# A nanobody against a phage tail assembly protein

A phenylalanine on a helix, flanked in sequence by lysines and aspartates, marked this site on a phage tail assembly protein from Enterobacteriaceae. Neighboring helices added methionines, a second phenylalanine and several glutamates. All structures and binding effects described here were computed, and experiments might show otherwise.

Target sequence: MEAFLDSMIIPLSRPYTIDGVEYSELTMYEPKLRDKILFSKDKGDIEEKSARMMARLLNVSEQALYDLPACDYSRIEEAFNELVKTPTERKPIFS

Starting nanobody: EVQLVESGGGLVQPGRSLTLSCAASGFTGSFFWMGWYRQAPGKQRELVAAIIDIYPSLADSVKGRFTISRDNAKNSIYLQMNSLRPEDTALYYCAAHVTGNGGRIYWGQGTQVTVSS

This is the structural model for those sequences.
């Protein structure tokens, strides 16, 4: 089992165009204290503020996430759940 | 089937405290977020507190009085409500977003909190 140091690659179920560029995968970076602080200060509903945190960790726009199929957004959520663990506890959840 | 079971509601005097609990079971994925909503008679349901893993967020109206915590091992969240006011009277609902069940949002049946002198 390999430890992930600071990011995880998330394969998408199909190619997706974000800001004029086609992606078959996204890279999520591990959340930091800054992300906890920004989430706590965000006044949106939970769906909106979670999407904003995900978009920040993926370095994409919030709108790009709103356009993703639900199955691909679920992969993003699973990656987040792994990246909040200590590196030695993280599992590769995508082949 | 996914079940969310709330507990801890009741009738209390203003200024007192209550702790609400929500335990989740019957799912095959993991939680992405969990939270508490409330709905007073004649009002729309509003978000009170939410948590993604250990990242809490509270509505402005309850900051400084309420805190939310999560025990991922028990799939449970807690809402500590201090300095309760009559305006906090509502039916409180637990909600959870489970990734493994198609990304669905599940709701509990609700637990009543009544704050009156």
């Amino acid at each position: 089992m390999e430890a992930f140091l600071d990011s995880m690659i998330i394969p998408l179920s199909r190619p997706y165009t974000i800001d004029g560029v086609e992606y078959s995968e996204l890279t999520m970076y591990e959340p930091k204290l800054r992300d906890k602080i920004l989430f706590s200060k965000d006044k949106g509903d939970i769906e909106e503020k979670s999407a904003r945190m995900m978009a920040r960790l993926l370095n994409v726009s919030e709108q790009a996430l709103y356009d993703l199929p639900a199955c691909d957004y679920s992969r993003i959520e699973e990656a987040f759940n792994e990246l909040v663990k200590t590196p030695t506890e993280r599992k590769p959840i995508f082949s | 089937e996914v079940q969310l079971v709330e507990s801890g509601g009741g009738l209390v005097q203003p200024g007192r405290s209550l702790t609400l609990s929500c335990a989740a079971s019957g799912f095959t994925g993991s939680f992405f977020w969990m939270g508490w909503y409330r709905q007073a008679p004649g009002k729309q349901r509003e978000l009170v507190a939410a948590i993604i893993d250990i990242y809490p967020s509270l509505a402005d109206s309850v900051k400084g009085r309420f805190t939310i915590s999560r025990d991922n091992a028990k799939n449970s969240i807690y809402l500590q409500m201090n300095s309760l006011r009559p305006e906090d009277t509502a039916l409180y609902y637990c909600a959870a977003h489970v990734t493994g069940n198609g990304g669905r949002i599940y709701w509990g049946q609700g637990t009543q909190v009544t704050v009156s002198s």

Numbering runs sequentially along each chain, without an antibody scheme. That first phenylalanine, target F39, lay against binder I52, Y55 and S57 in CDR2. The binder's CDR1 placed F32 and W33 on adjacent helices, while H97 and T99 in CDR3 met target E77. Each mutant was built on and compared with the working design, the best so far.

## L58Y

L58Y left predicted affinity about the same. Neither leucine nor tyrosine at this CDR2 position made lasting contact with the target, so the ring presumably had nothing to engage. The starting nanobody remained the working design.

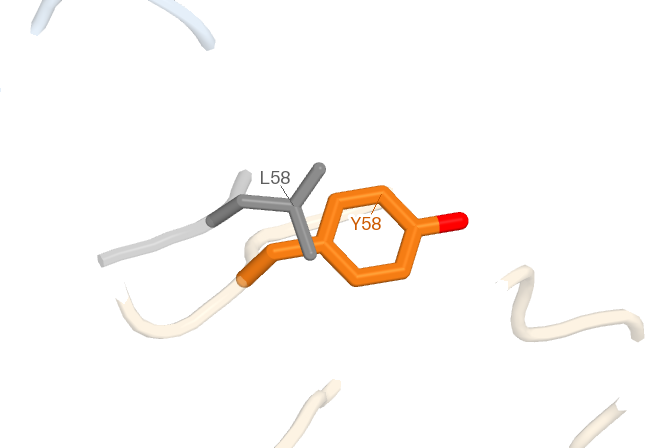
L58Y, with the old side chain gray and the new one orange; target residues, blue in close-ups, are too distant to appear here. Here and below, any dashes link polar atoms that lie close in one sampled model; the text goes by what most predictions agree on, which may be fewer bonds.

## F32Y+W33Y+H97Q

F32Y+W33Y+H97Q was far inferior by the score. Binder F32 had rested against target S50, M54, E77 and F80, W33 against target I46 and E47, and H97 had hydrogen-bonded to target E77. The mutant could not be placed reliably. An added hydroxyl may have suited the partly nonpolar surroundings of position 32 poorly, but no single change could be blamed.

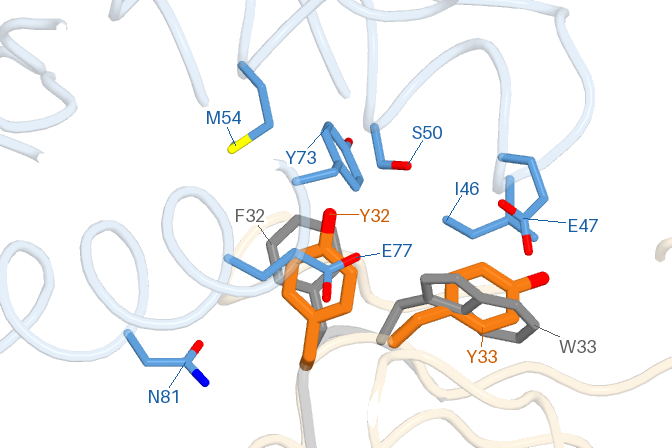
F32Y and W33Y laid onto the earlier pose, near target I46, E47, M54 and E77.

## F32N+S57T

Predicted affinity decreased with F32N+S57T. A small amide replaced the ring that had covered target M54 and F80, and a branched side chain replaced binder S57, which had touched target F39 and hydrogen-bonded to K49. No dependable binding geometry emerged, so lost nonpolar contact was only a plausible cause.

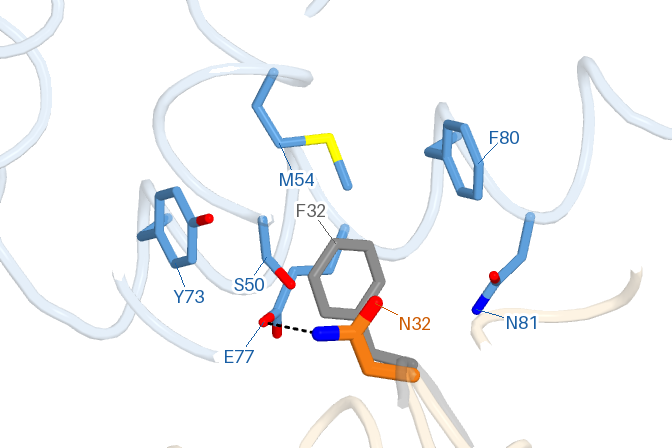
F32N among target S50, M54, E77 and F80.

## Y55K

The calculation strongly disfavored Y55K. The CDR2 tyrosine had lain against target P31, D35, K36, F39 and M53. Although the mutant's placement was uncertain, this lone change showed that the position mattered. A flexible, charged lysine was probably a poor substitute for a flat ring among proline, phenylalanine and methionine, especially beside target K36.

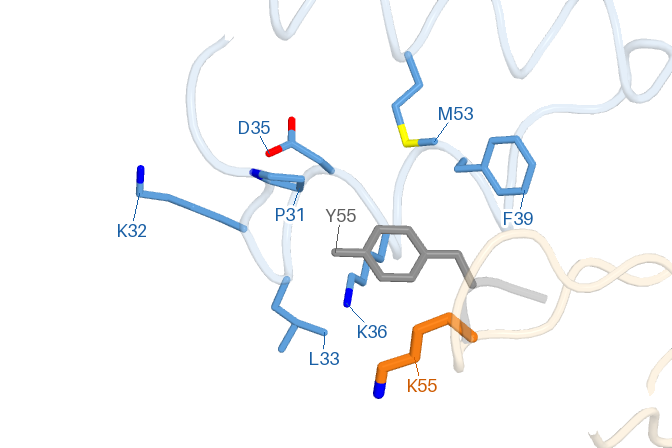
Y55K beside target P31, K36, F39 and M53.

## S30R

S30R made no appreciable difference to the score. The CDR1 serine had hydrogen-bonded to target N81, whereas arginine only grazed target N81, V84 and K85. Elsewhere, binder L47 gained contact with target I46. The serine's bond thus appeared dispensable, but the change was not kept.

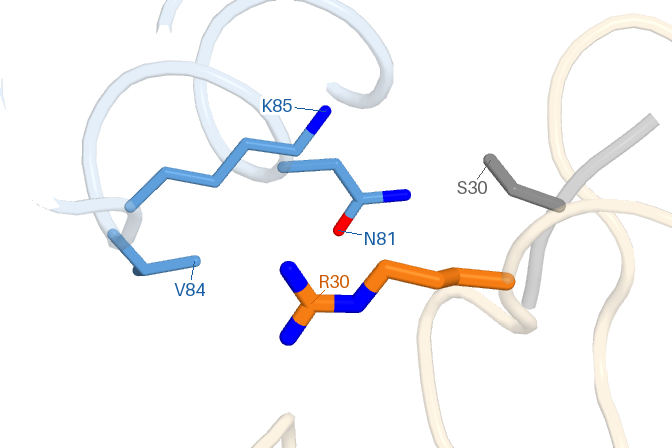
S30R near target N81, V84 and K85.

## S57D

With S57D, predicted affinity held roughly level. Aspartate turned the serine's hydrogen bond to target K49 into a salt bridge but gave up contact with target F39. The bridge between binder D60 and target K43 also disappeared, as did some CDR2 packing on target M53 and P31. Gains and losses may have cancelled, and serine stayed.

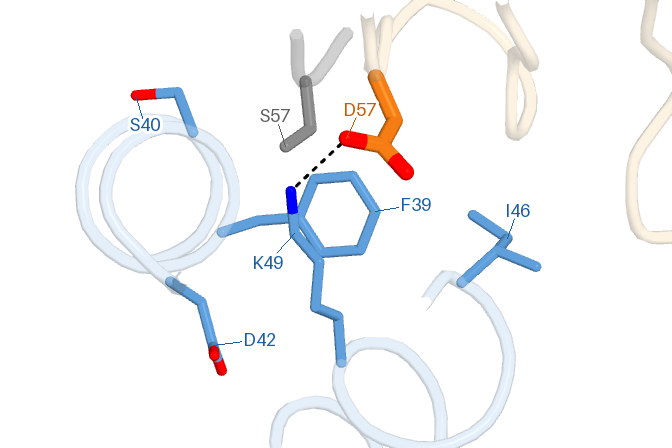
S57D with target F39, I46 and K49.

## F31I+D53S+Y55F

F31I+D53S+Y55F was expected to be a much stronger binder and became the working design. Binder F55 kept the tyrosine's partners and also reached target F80. Position 31 retained its backbone hydrogen bond to target N81, and position 53 still touched target V84. Binder G100 gained a backbone bond to target S74, while I52 lost target M53.

Removing a hydroxyl and a charge beside nonpolar residues may have made burial cheaper, since polar groups must shed water to enter an interface. The three contributions were not separated.

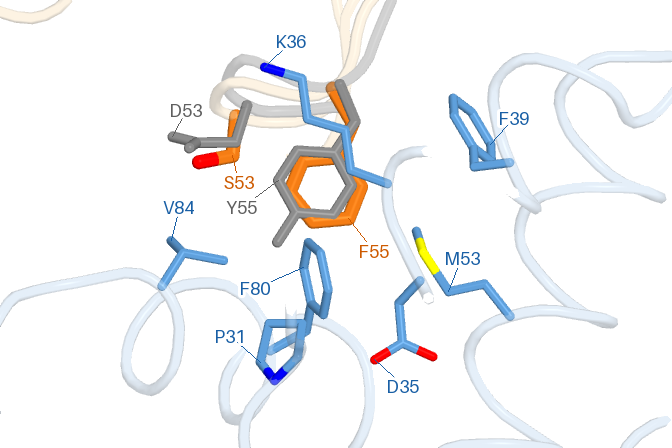
Y55F and D53S with target F39, M53, F80 and V84.

## S57Q+G103H

S57Q+G103H was inferior by the score. Glutamine still touched target K49 but lost the hydrogen bond to it and the contact with target F39. In CDR3, histidine reached target A70 and Y73, where glycine had merely brushed S74. Because serine and aspartate at 57 had both made a polar bond to the lysine, its loss was a possible cause, although the histidine could not be cleared.

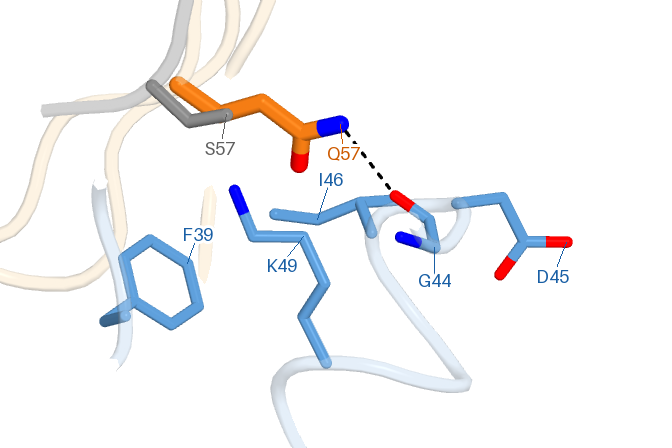
S57Q near target F39, I46 and K49.

## S53T+F55H+G102S

S53T+F55H+G102S was expected to hurt. Threonine added a hydrogen bond to target N81, histidine kept most of the phenylalanine's neighbors, and position 102 stayed at the fringe. Binder H97 lost a hydrogen bond to target E47. A more polar ring at 55 or extra bulk at 53 could have outweighed the new bond.

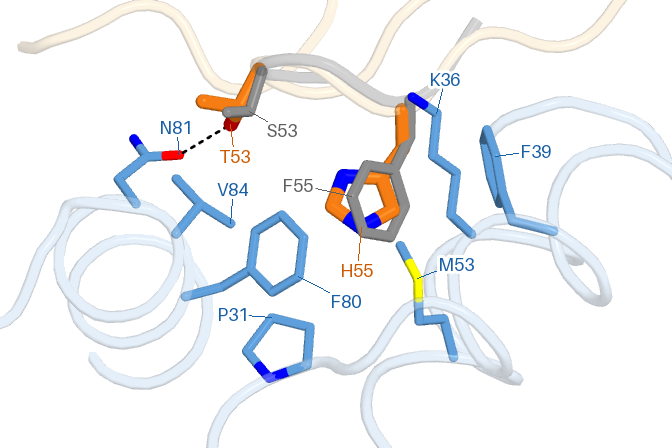
F55H and S53T with target F39, M53, F80, N81 and V84.

## H97Y+N101G+I105T

The calculation was indifferent to H97Y+N101G+I105T, which was set aside. Tyrosine preserved the histidine's hydrogen bond to target E77 but not the one to E47, and binder W33 also lost hold of target E47. Neither G101 nor T105 engaged the target steadily. CDR3 seemed to compensate: T99 bonded to target E77, and the backbone bond to target S74 passed from G100 to G102.

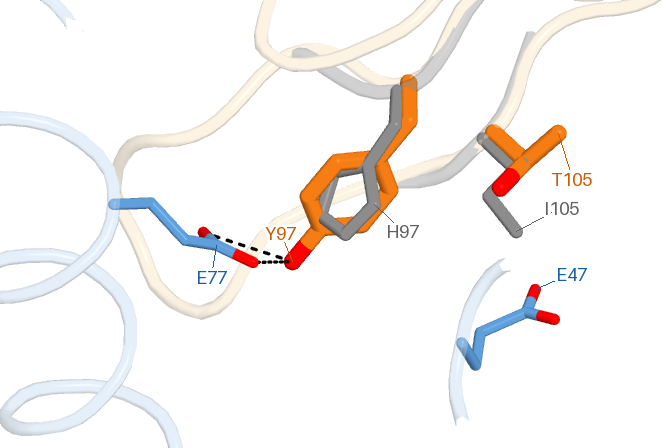
H97Y and I105T with target E47 and E77.

## W33N+T99N+G100Y

W33N+T99N+G100Y scored on a par with the working design and was not adopted. Like tryptophan, binder N33 touched target I46 and hydrogen-bonded to E47, and it added a bond to target S50. N99 kept contact with target E77 but not E78, while Y100 lost the glycine's bond to target S74. New framework contacts from Y37 and L47 to target D45 may have offset these losses and reduced CDR2 packing.

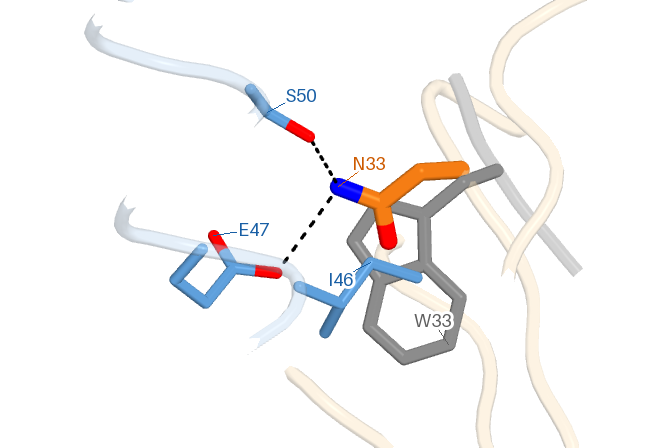
W33N beside target I46, E47 and S50.

## F32R+G103Y

Predicted affinity decreased sharply with F32R+G103Y. Arginine formed salt bridges with target E47 and E77 but abandoned the phenylalanine's contacts with target S50, M54 and F80. Binder Y103 settled against target A70, and the backbone bonds from binder I31 and G100 were lost. Charge pairing apparently could not replace the ring's nonpolar packing, though the arginine was not tested alone.

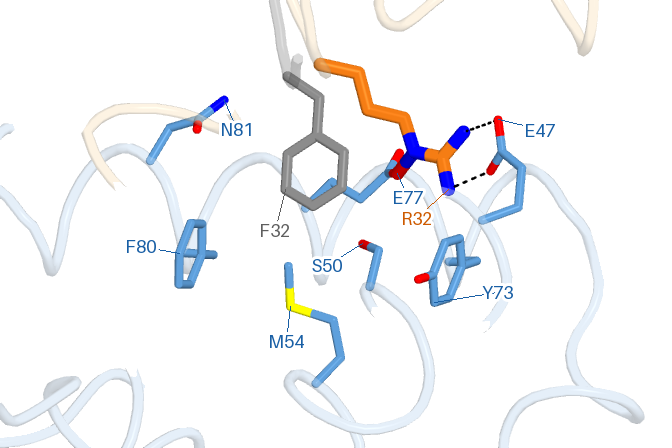
F32R among target E47, M54, E77 and F80.

## S53G

S53G was favored by the calculation and carried forward. Serine had leaned on target V84, whereas glycine only skimmed target F80 and V84. Next door, binder I52 exchanged contact with target I46 for M53. Removing a side chain can relieve crowding or free the backbone, and either may have let CDR2 sit more comfortably.

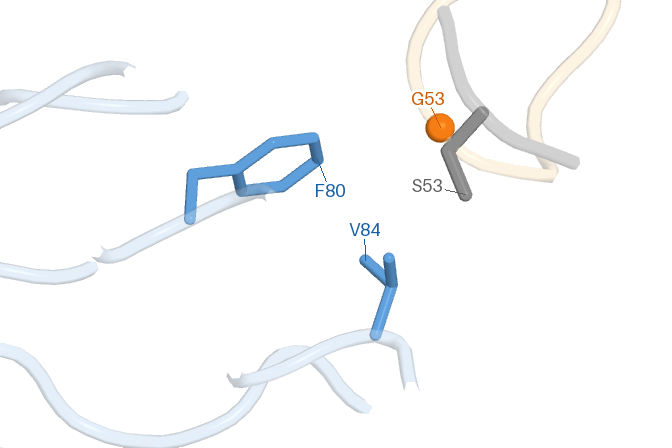
S53G near target F80 and V84.

## F32N+H97Y

F32N+H97Y was expected to be a far weaker binder. Asparagine hydrogen-bonded to target N81 but reproduced none of the phenylalanine's packing. Binder Y97 held target E77, but it and W33 no longer engaged target E47, and binder I31 lost its backbone bond. H97Y had been tolerated in another combination, so suspicion fell mainly on the missing ring at 32.

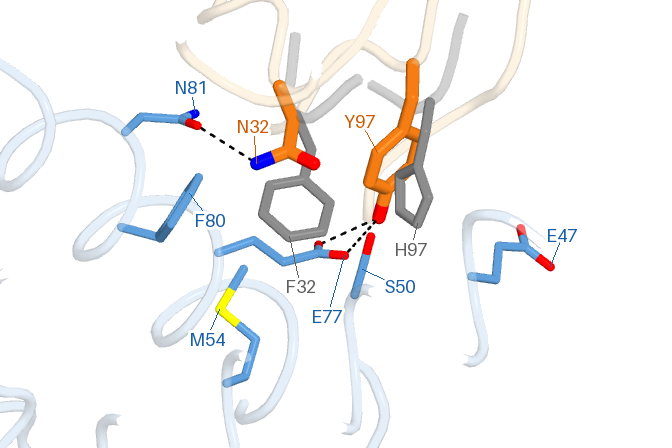
F32N and H97Y with target E47, M54, E77, F80 and N81.

## G103Y+I105T

Predicted affinity increased with G103Y+I105T, and this mutant became the working design. Where glycine had scarcely reached the target, tyrosine lay against target A70 and hydrogen-bonded to the backbone of L68 and A70. Position 105 remained marginal, near target E47. Binder Y37 gained a bond to target D45, while I52, F55 and H97 gave up contacts with target M53, D35 and E47, respectively. The tyrosine's anchorage was the likelier explanation, but neither change was tried alone.

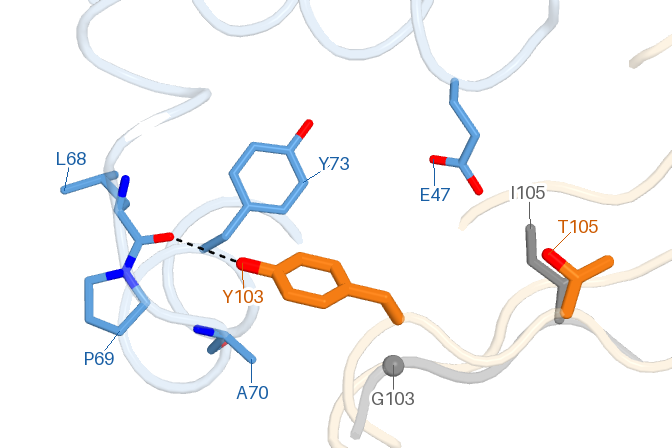
G103Y and I105T, with the old binder laid onto the new pose, near target E47, L68, P69 and A70.

## I31L+I52P

I31L+I52P was heavily disfavored by the calculation. Leucine preserved the backbone bond to target N81. Proline kept contact with target F39 and picked up I46, but lost the isoleucine's contacts with target S50 and F80. Hydrogen bonds from binder S30 and Y37 vanished, as did that from Y103 to target L68. Proline's short, constrained ring may have distorted CDR2 and shifted the binder, although a role for leucine was not excluded.

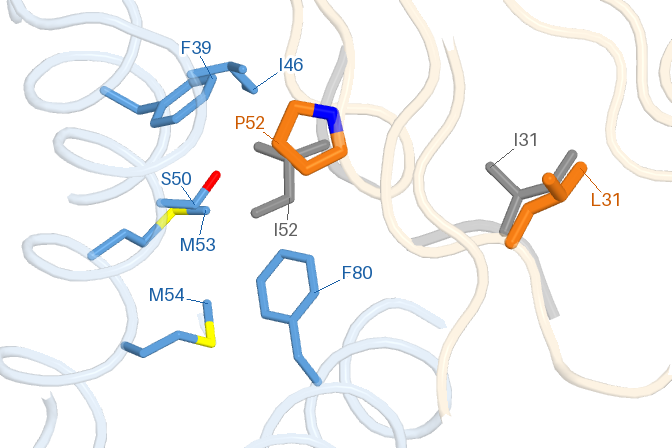
I52P and I31L with target F39, I46, S50 and F80.

## What the target wanted

The best design of the series carried F31I+D53G+Y55F+G103Y+I105T. It was far superior to the start by the score, and its interface was modelled with confidence.

Final nanobody: EVQLVESGGGLVQPGRSLTLSCAASGFTGSIFWMGWYRQAPGKQRELVAAIIGIFPSLADSVKGRFTISRDNAKNSIYLQMNSLRPEDTALYYCAAHVTGNGYRTYWGQGTQVTVSS

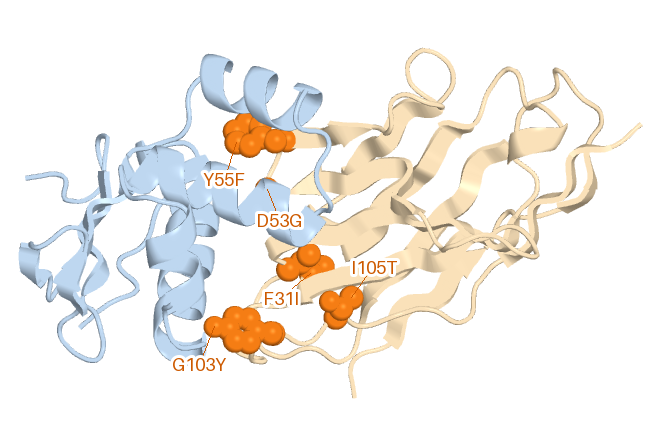
The final complex, with the target pale blue, the binder pale orange and side chains that differ from the start as orange spheres.

The predictions favored a nonpolar core: binder F32 against target M54 and F80, I52 against target F39 and F80, and F55 among target P31, F39, M53 and F80. Beside this core, glycine was preferred to serine at binder position 53.

Around it, the favored design used hydrogen-bonding groups, with binder S57 meeting target K49, H97 meeting target E77, and the backbone at 31 meeting target N81. Binder Y103, introduced with T105, extended the interface to the target backbone at L68 and A70. Binder positions 30, 33, 57, 58 and 97 tolerated some substitutions without benefit.

The calculations argued against charged or more polar replacements for the phenylalanines at 32 and 55, and against proline at 52, although most of these were tested alongside other changes. No mutant that added a salt bridge was favored, so the predictions supported preserving the nonpolar packing first and seeking polar contacts at its edge.